# Side-chain substitutions in a nanobody against a DUF1488 protein

The surface this nanobody covers is a patchwork of helix and loop, with an acidic stretch, a pair of threonines and a loop bearing isoleucine and proline. It belongs to a DUF1488 domain-containing protein from Paraburkholderia. Every structure here is computed, and every verdict on binding comes from assessing those models rather than from measurement.

Target sequence: MSSHLLIWAAVSHNSDGVVFQVRIAHGLQRFYVSRRVLEDVFDLERRASDARQLELFYQSLERIQVRASKKRSIASSDTVALLTTDFIPSGKKDSRSDLHTAARSAM

Starting nanobody: QVQLVESGGGLVQAGGSLRLSCAASGFISNISLMAWYRQAPGKEREWVAAIFRSTNSTKYADSVKGRFTISRDNAKNTVYLQMNSLKPEDTAVYYCYVYVGDEYWGQGTQVTVSA

Numbering runs sequentially along each chain, without an antibody scheme. At the start, the binder's CDR2 lies against target E39, D40, V41, D43, T84, T85 and I88, its framework meets target I88 through K92, and CDR3 reaches target R63 and P89. Substitutions are always in the binder, and each variant is built on and compared with the incumbent, the best design so far.

## F52→H

F52→H is predicted to leave the binder far less able to bind. In CDR2, F52 packs against target D40, V41, T84 and I88, while the histidine variant has no reliable pose. A smaller, more polar ring is probably a poor partner for the valine and isoleucine.

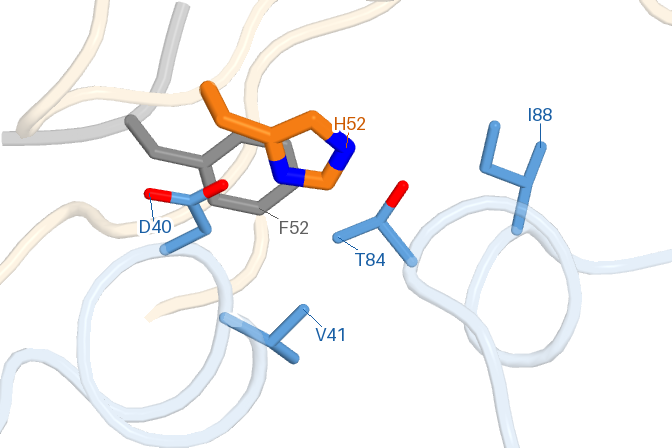
F52→H beside target D40, V41, T84 and I88, with the old side chain gray, the new one orange and target residues blue. These views use one predicted model apiece and draw its polar contacts as dashes; a bond that most other predictions lack is treated as absent in the text.

## F52→Q

F52→Q is modelled as a much worse binder than the incumbent. No convincing complex forms, so there are no new contacts to read. Glutamine offers a flexible amide where a flat hydrophobic face meets target V41 and I88, and it is probably costly to bury.

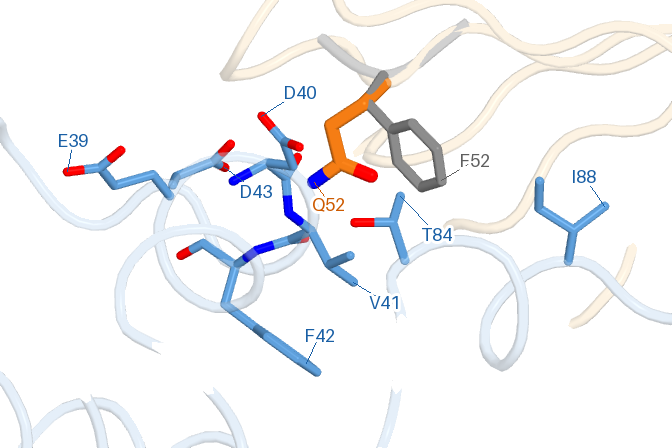
F52→Q laid onto the earlier pose, near target D40, V41, T84 and I88.

## F52→Y and S54→H

With F52→Y and S54→H, binding is expected to be disfavored, and the pose becomes uncertain. Tyrosine adds a hydroxyl to the packed ring. Histidine replaces a small CDR2 serine that hydrogen-bonds to target D43 and the E39 backbone. Either could crowd the interface.

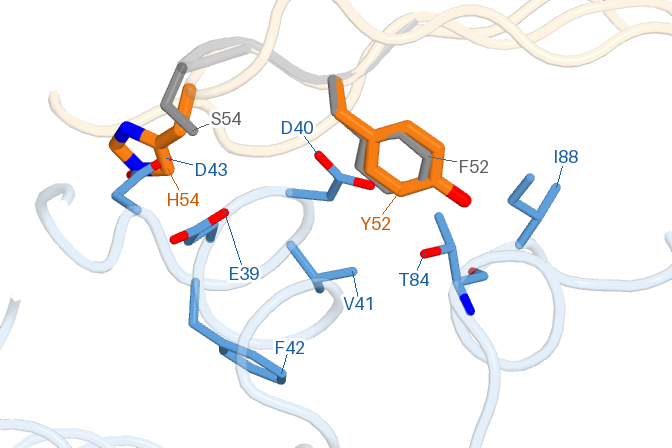
F52→Y and S54→H laid onto the earlier pose, near target E39, D40, D43 and I88.

## F52→N and E103→Y

F52→N with E103→Y appears to leave predicted affinity far lower, with no dependable pose. E103, in CDR3, only grazes target P89 and R104. I suspect the short, polar asparagine, given the earlier results at 52, but the pair doesn't separate the two effects.

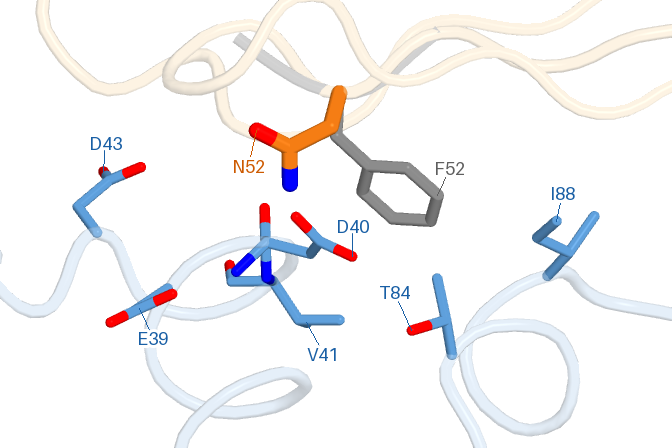
F52→N laid onto the earlier pose, near target D40, V41, T84 and I88.

## S57→L and Y104→W

My read on S57→L with Y104→W is a predicted gain in affinity. S57, in CDR2, scarcely reaches target D40, whereas leucine packs on both D40 and T84. In CDR3, Y104 has no lasting contact, but tryptophan rests on target H100 and A102. Binder L4 also packs on A102, and binder W105 forms a backbone hydrogen bond with it.

Both larger side chains add contact, so the credit can't be divided. This variant becomes the incumbent.

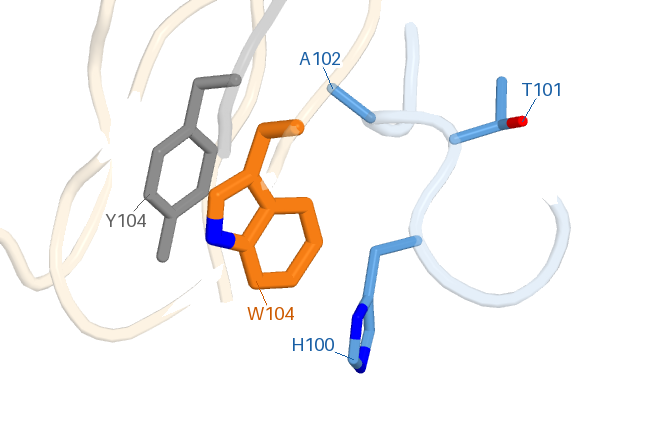
Y104→W beside target H100, T101 and A102.

## L57→F

The predicted effect of L57→F is unfavorable for binding. Phenylalanine keeps the packing on target T84 but loses D40. A rigid ring may follow this surface less well than a branched chain, so leucine stays.

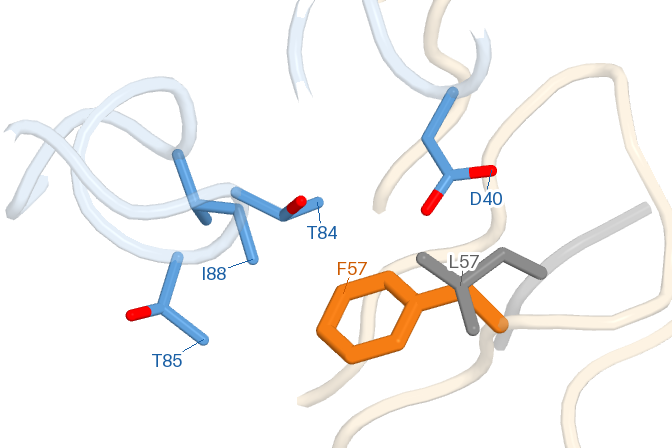
L57→F beside target D40, T84, T85 and I88.

## Y99→R

Y99→R is thought to weaken binding in the model. Y99, in CDR3, packs on target R63, and an aromatic ring is a common partner for arginine. The replacement still packs there but brings two positive charges together. That likely outweighs new bonds to target R104, a salt bridge from binder E6 and a backbone hydrogen bond from binder G108.

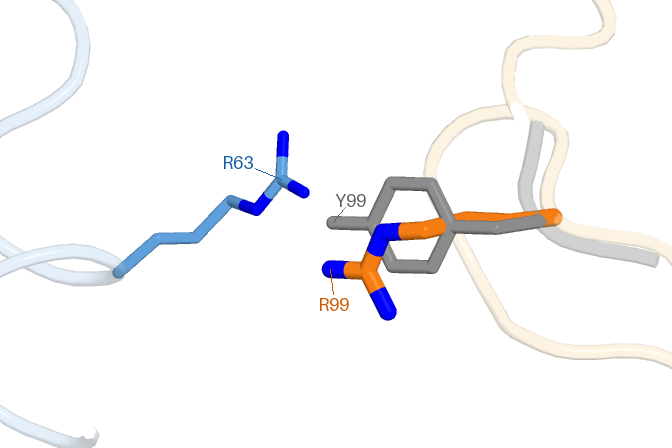
Y99→R beside target R63.

## A50→F and F52→Y

A50→F with F52→Y makes a far worse predicted binder than the incumbent. Both original CDR2 residues pack on target I88, and the variant finds no trustworthy pose. Enlarging two neighbors that share one isoleucine may leave it too little room.

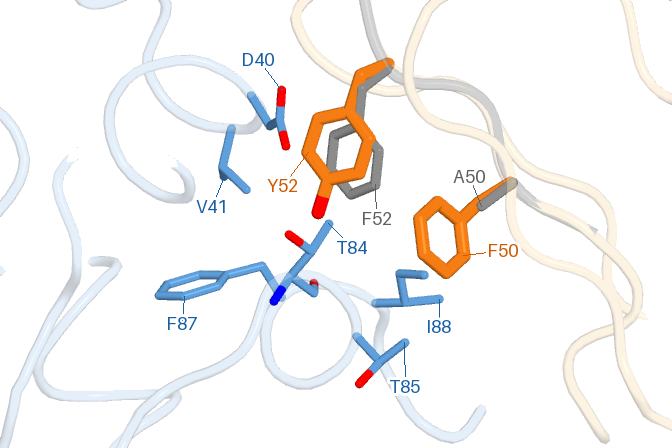
A50→F and F52→Y laid onto the earlier pose, near target V41, T84 and I88.

## F52→L and Y99→K

Under F52→L and Y99→K, the modelled interaction is strongly disfavored, and the placement is unreliable. Leucine is hydrophobic but lacks the broad face that spans target V41, T84 and I88. Lysine would bring positive charge toward target R63. Both are plausible liabilities.

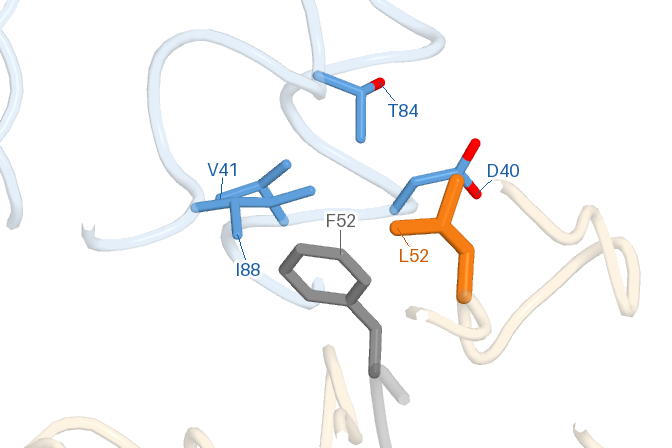
F52→L beside target D40, V41, T84 and I88.

## S32→W

It would seem that S32→W lowers computed affinity. The CDR1 serine brushes target V41 and R63, and tryptophan merely brushes D43 and R63. The extra bulk earns no firm packing, though such light contacts don't fully explain the loss.

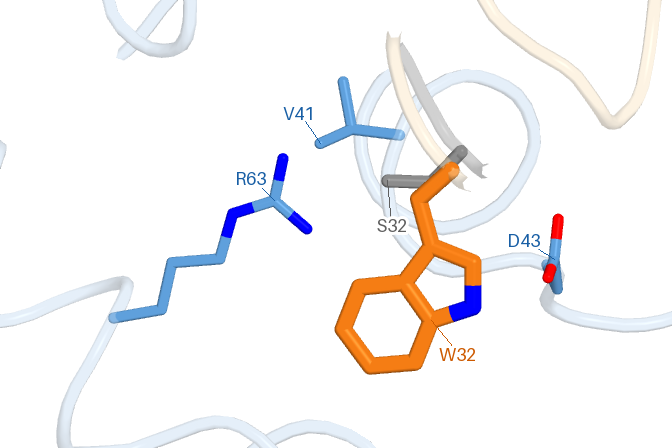
S32→W beside target V41, D43 and R63.

## R53→F

I read R53→F as a probable gain in predicted affinity. This CDR2 substitution removes a salt bridge with target D43, and phenylalanine makes no steady target contact of its own. The pose shifts: binder S32 gains a hydrogen bond to the target V41 backbone, while binder L4, W104 and W105 lose contact with target A102.

The contacts alone don't explain the gain, though the binder may seat better overall. F53 joins the incumbent.

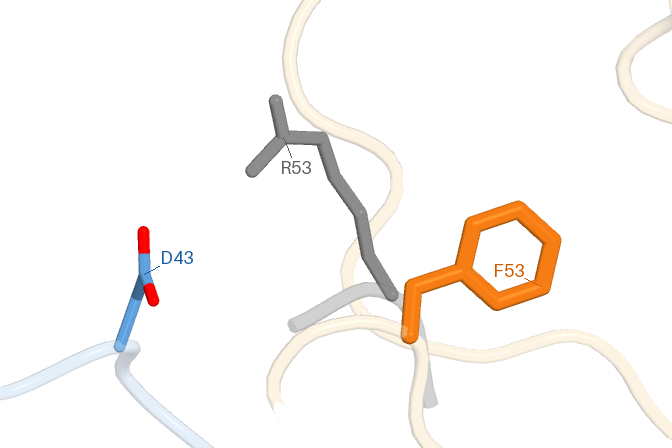
R53→F beside target D43.

## A50→F and W104→G

The computed effect of A50→F with W104→G is very unfavorable, and no credible pose emerges. Phenylalanine again adds bulk where alanine meets target I88. Glycine removes a side chain that now packs on target R104 and may loosen CDR3. Either could be responsible.

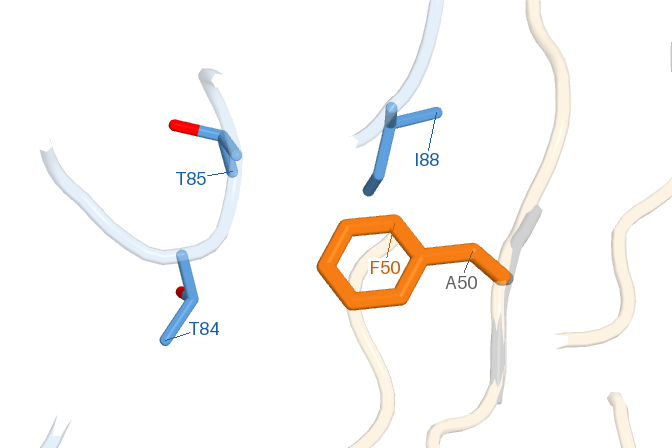
A50→F laid onto the earlier pose, near target T84, T85 and I88.

## F52→K and S54→G

F52→K with S54→G is expected to leave the binder much less able to bind. The model can't place it with confidence. Despite the acidic residues nearby, lysine would put a charge against target V41 and I88. Glycine also removes the serine that now packs on target D43 and hydrogen-bonds to the E39 and D40 backbone.

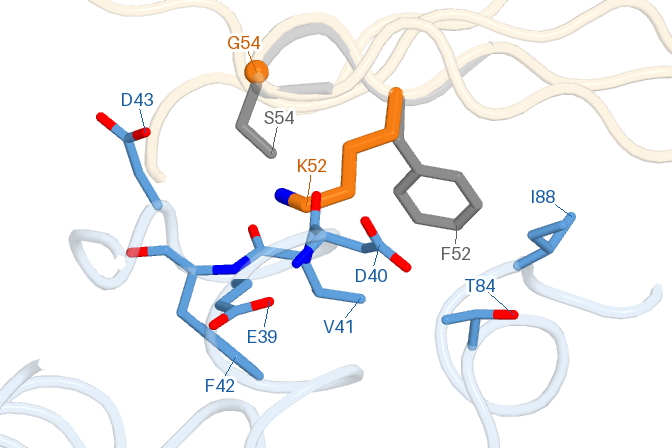
F52→K and S54→G laid onto the earlier pose, near target D40, V41, D43 and I88.

## Y99→M and D102→Y

Compared with the incumbent, Y99→M with D102→Y is predicted to bind far worse. Methionine hardly reaches target R63, where tyrosine packs. Further along CDR3, D102 has no stable contact and its replacement packs on target H100. That addition may not make up for the lost ring at 99, or may itself be harmful.

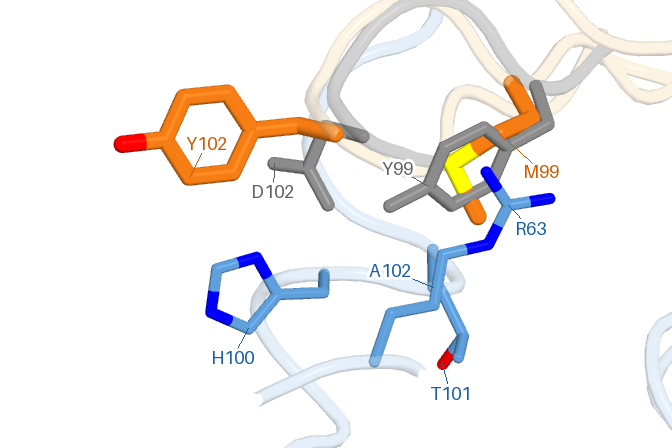
Y99→M and D102→Y beside target R63, H100, T101 and A102.

## S54→A and Y97→L

With S54→A and Y97→L, binding is predicted to be favored. Alanine gives up the hydrogen bonds to the target E39 and D40 backbone but still packs on D43. Leucine, at the base of CDR3, keeps the packing on target P89. The pose shifts, bringing binder L33 and E103 onto P89 and binder W105 onto target G91.

Smaller side chains may let the binder settle more closely around that loop, although neither is tested alone. Both are carried forward.

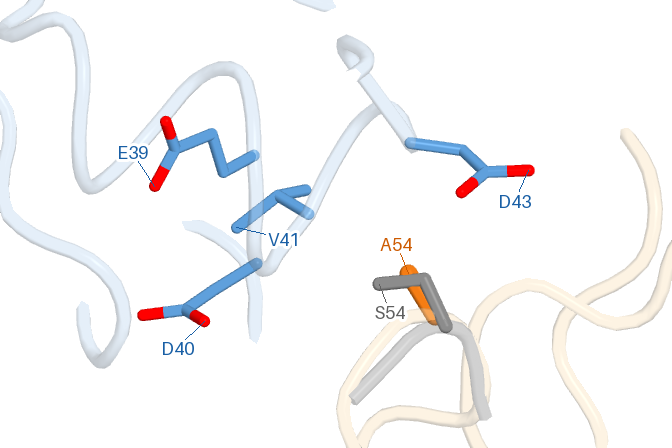
S54→A beside target E39, D40, V41 and D43.

## S32→E

S32→E seems to leave modelled affinity about where it is. Serine now hydrogen-bonds to target R63 and the V41 backbone, and glutamate trades those bonds for packing and a salt bridge with R63.

CDR2 contacts rearrange too. Binder F52 gains target F87, T55 moves its hydrogen bond to the target D40 backbone and gains D43, A54 loses D43, and L57 loses T84. The changes apparently cancel, and the incumbent keeps serine.

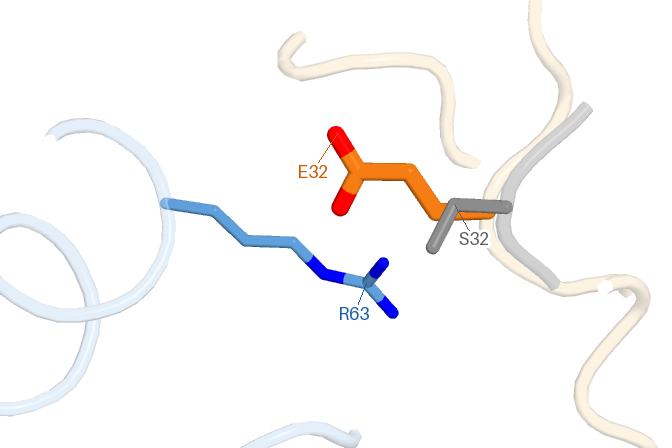
S32→E beside target R63, with the old binder laid onto the new pose.

## A50→V and Y99→I

My reading of A50→V with Y99→I is a large predicted loss in affinity. Valine still packs on target I88, but isoleucine meets target P89 instead of R63, and binder L33 loses its contact with P89. Leaving R63 without its aromatic partner is a plausible cause, as is extra bulk at 50.

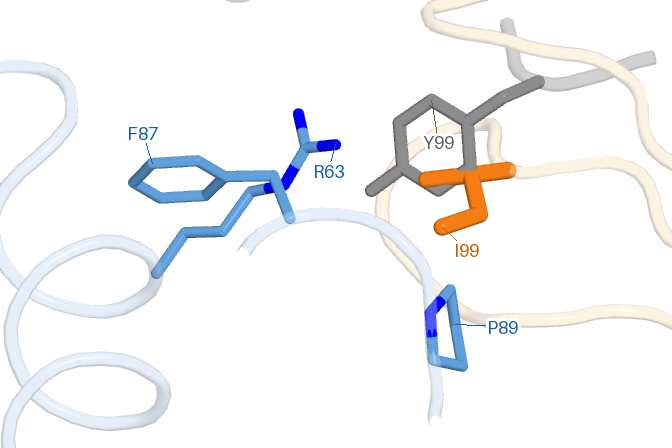
Y99→I beside target R63, F87 and P89.

## A54→G

A54→G comes out as unfavorable for predicted binding. Glycine forms a backbone hydrogen bond with target D40, and binder T55 gains packing on E39, but position 54 no longer packs on D43. The methyl group may matter for that contact or for restraining CDR2.

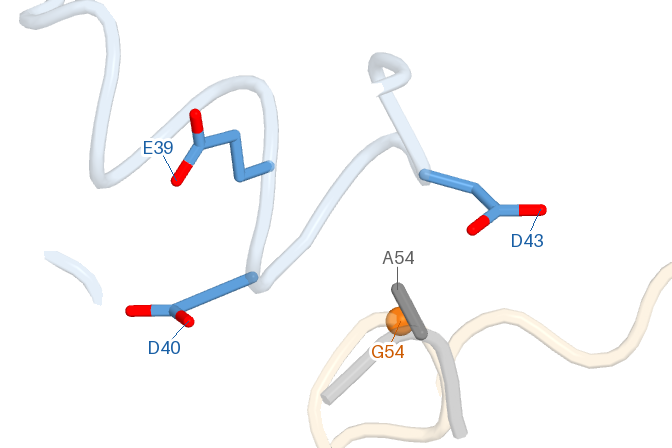
A54→G beside target E39, D40 and D43.

## S32→G and L57→M

S32→G with L57→M is thought to weaken modelled binding greatly. Glycine loses the hydrogen bonds to target V41 and R63, while methionine preserves the packing on D40 and T84. Binder A54 also loses target D43, and binder R45 comes close to the like-charged target K93. The contacts cast more suspicion on glycine, without isolating it.

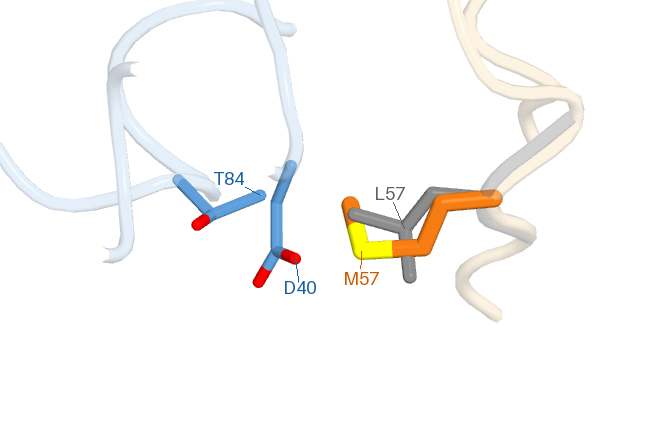
L57→M beside target D40 and T84, with the old binder laid onto the new pose.

## The resulting design

The best design carries R53→F, S54→A, S57→L, Y97→L and Y104→W. It is predicted to bind far better than the starting nanobody, with a confidently modelled interface.

Final sequence: QVQLVESGGGLVQAGGSLRLSCAASGFISNISLMAWYRQAPGKEREWVAAIFFATNLTKYADSVKGRFTISRDNAKNTVYLQMNSLKPEDTAVYYCLVYVGDEWWGQGTQVTVSA

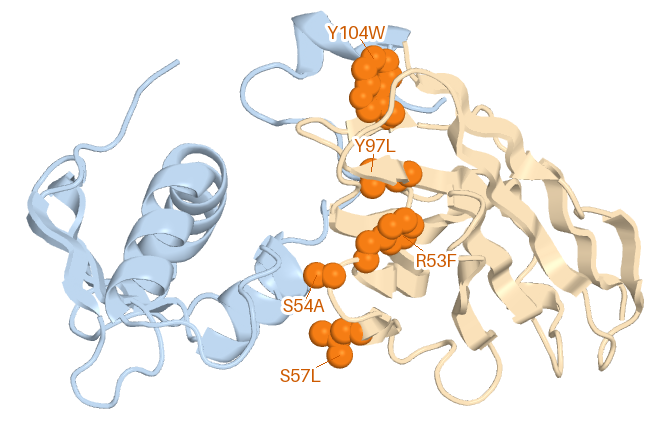
The whole final complex, with the target pale blue, the binder pale orange and side chains that differ from the start as orange spheres.

## What this target wants from a binder

The predictions favor hydrophobic packing around target V41, T84, I88 and P89. Binder F52 is central, and every variant replacing it fares worse. Binder W47, A50 and K59 also meet I88, and a small residue at 50 looks safest, although larger ones appear only in paired substitutions. Binder L33, Y37, L97 and E103 surround P89. The framework, never varied here, adds hydrogen bonds from Y37 and R45 to the target loop's backbone and a salt bridge from E44 to target K92.

Along the acidic stretch, the models prefer leucine to phenylalanine at binder 57, alanine to glycine at 54, and phenylalanine to arginine at 53, even at the cost of a salt bridge. Beside target R63, they favor tyrosine at binder 99 and a hydrogen-bonding serine, or equally a glutamate, at 32.

They argue against polar replacements at 52, positive charge facing R63, and bulk that finds nothing to pack on at 32. A new salt bridge or hydrogen bond is no guarantee of a predicted gain, so judge each substitution by what happens across the whole interface.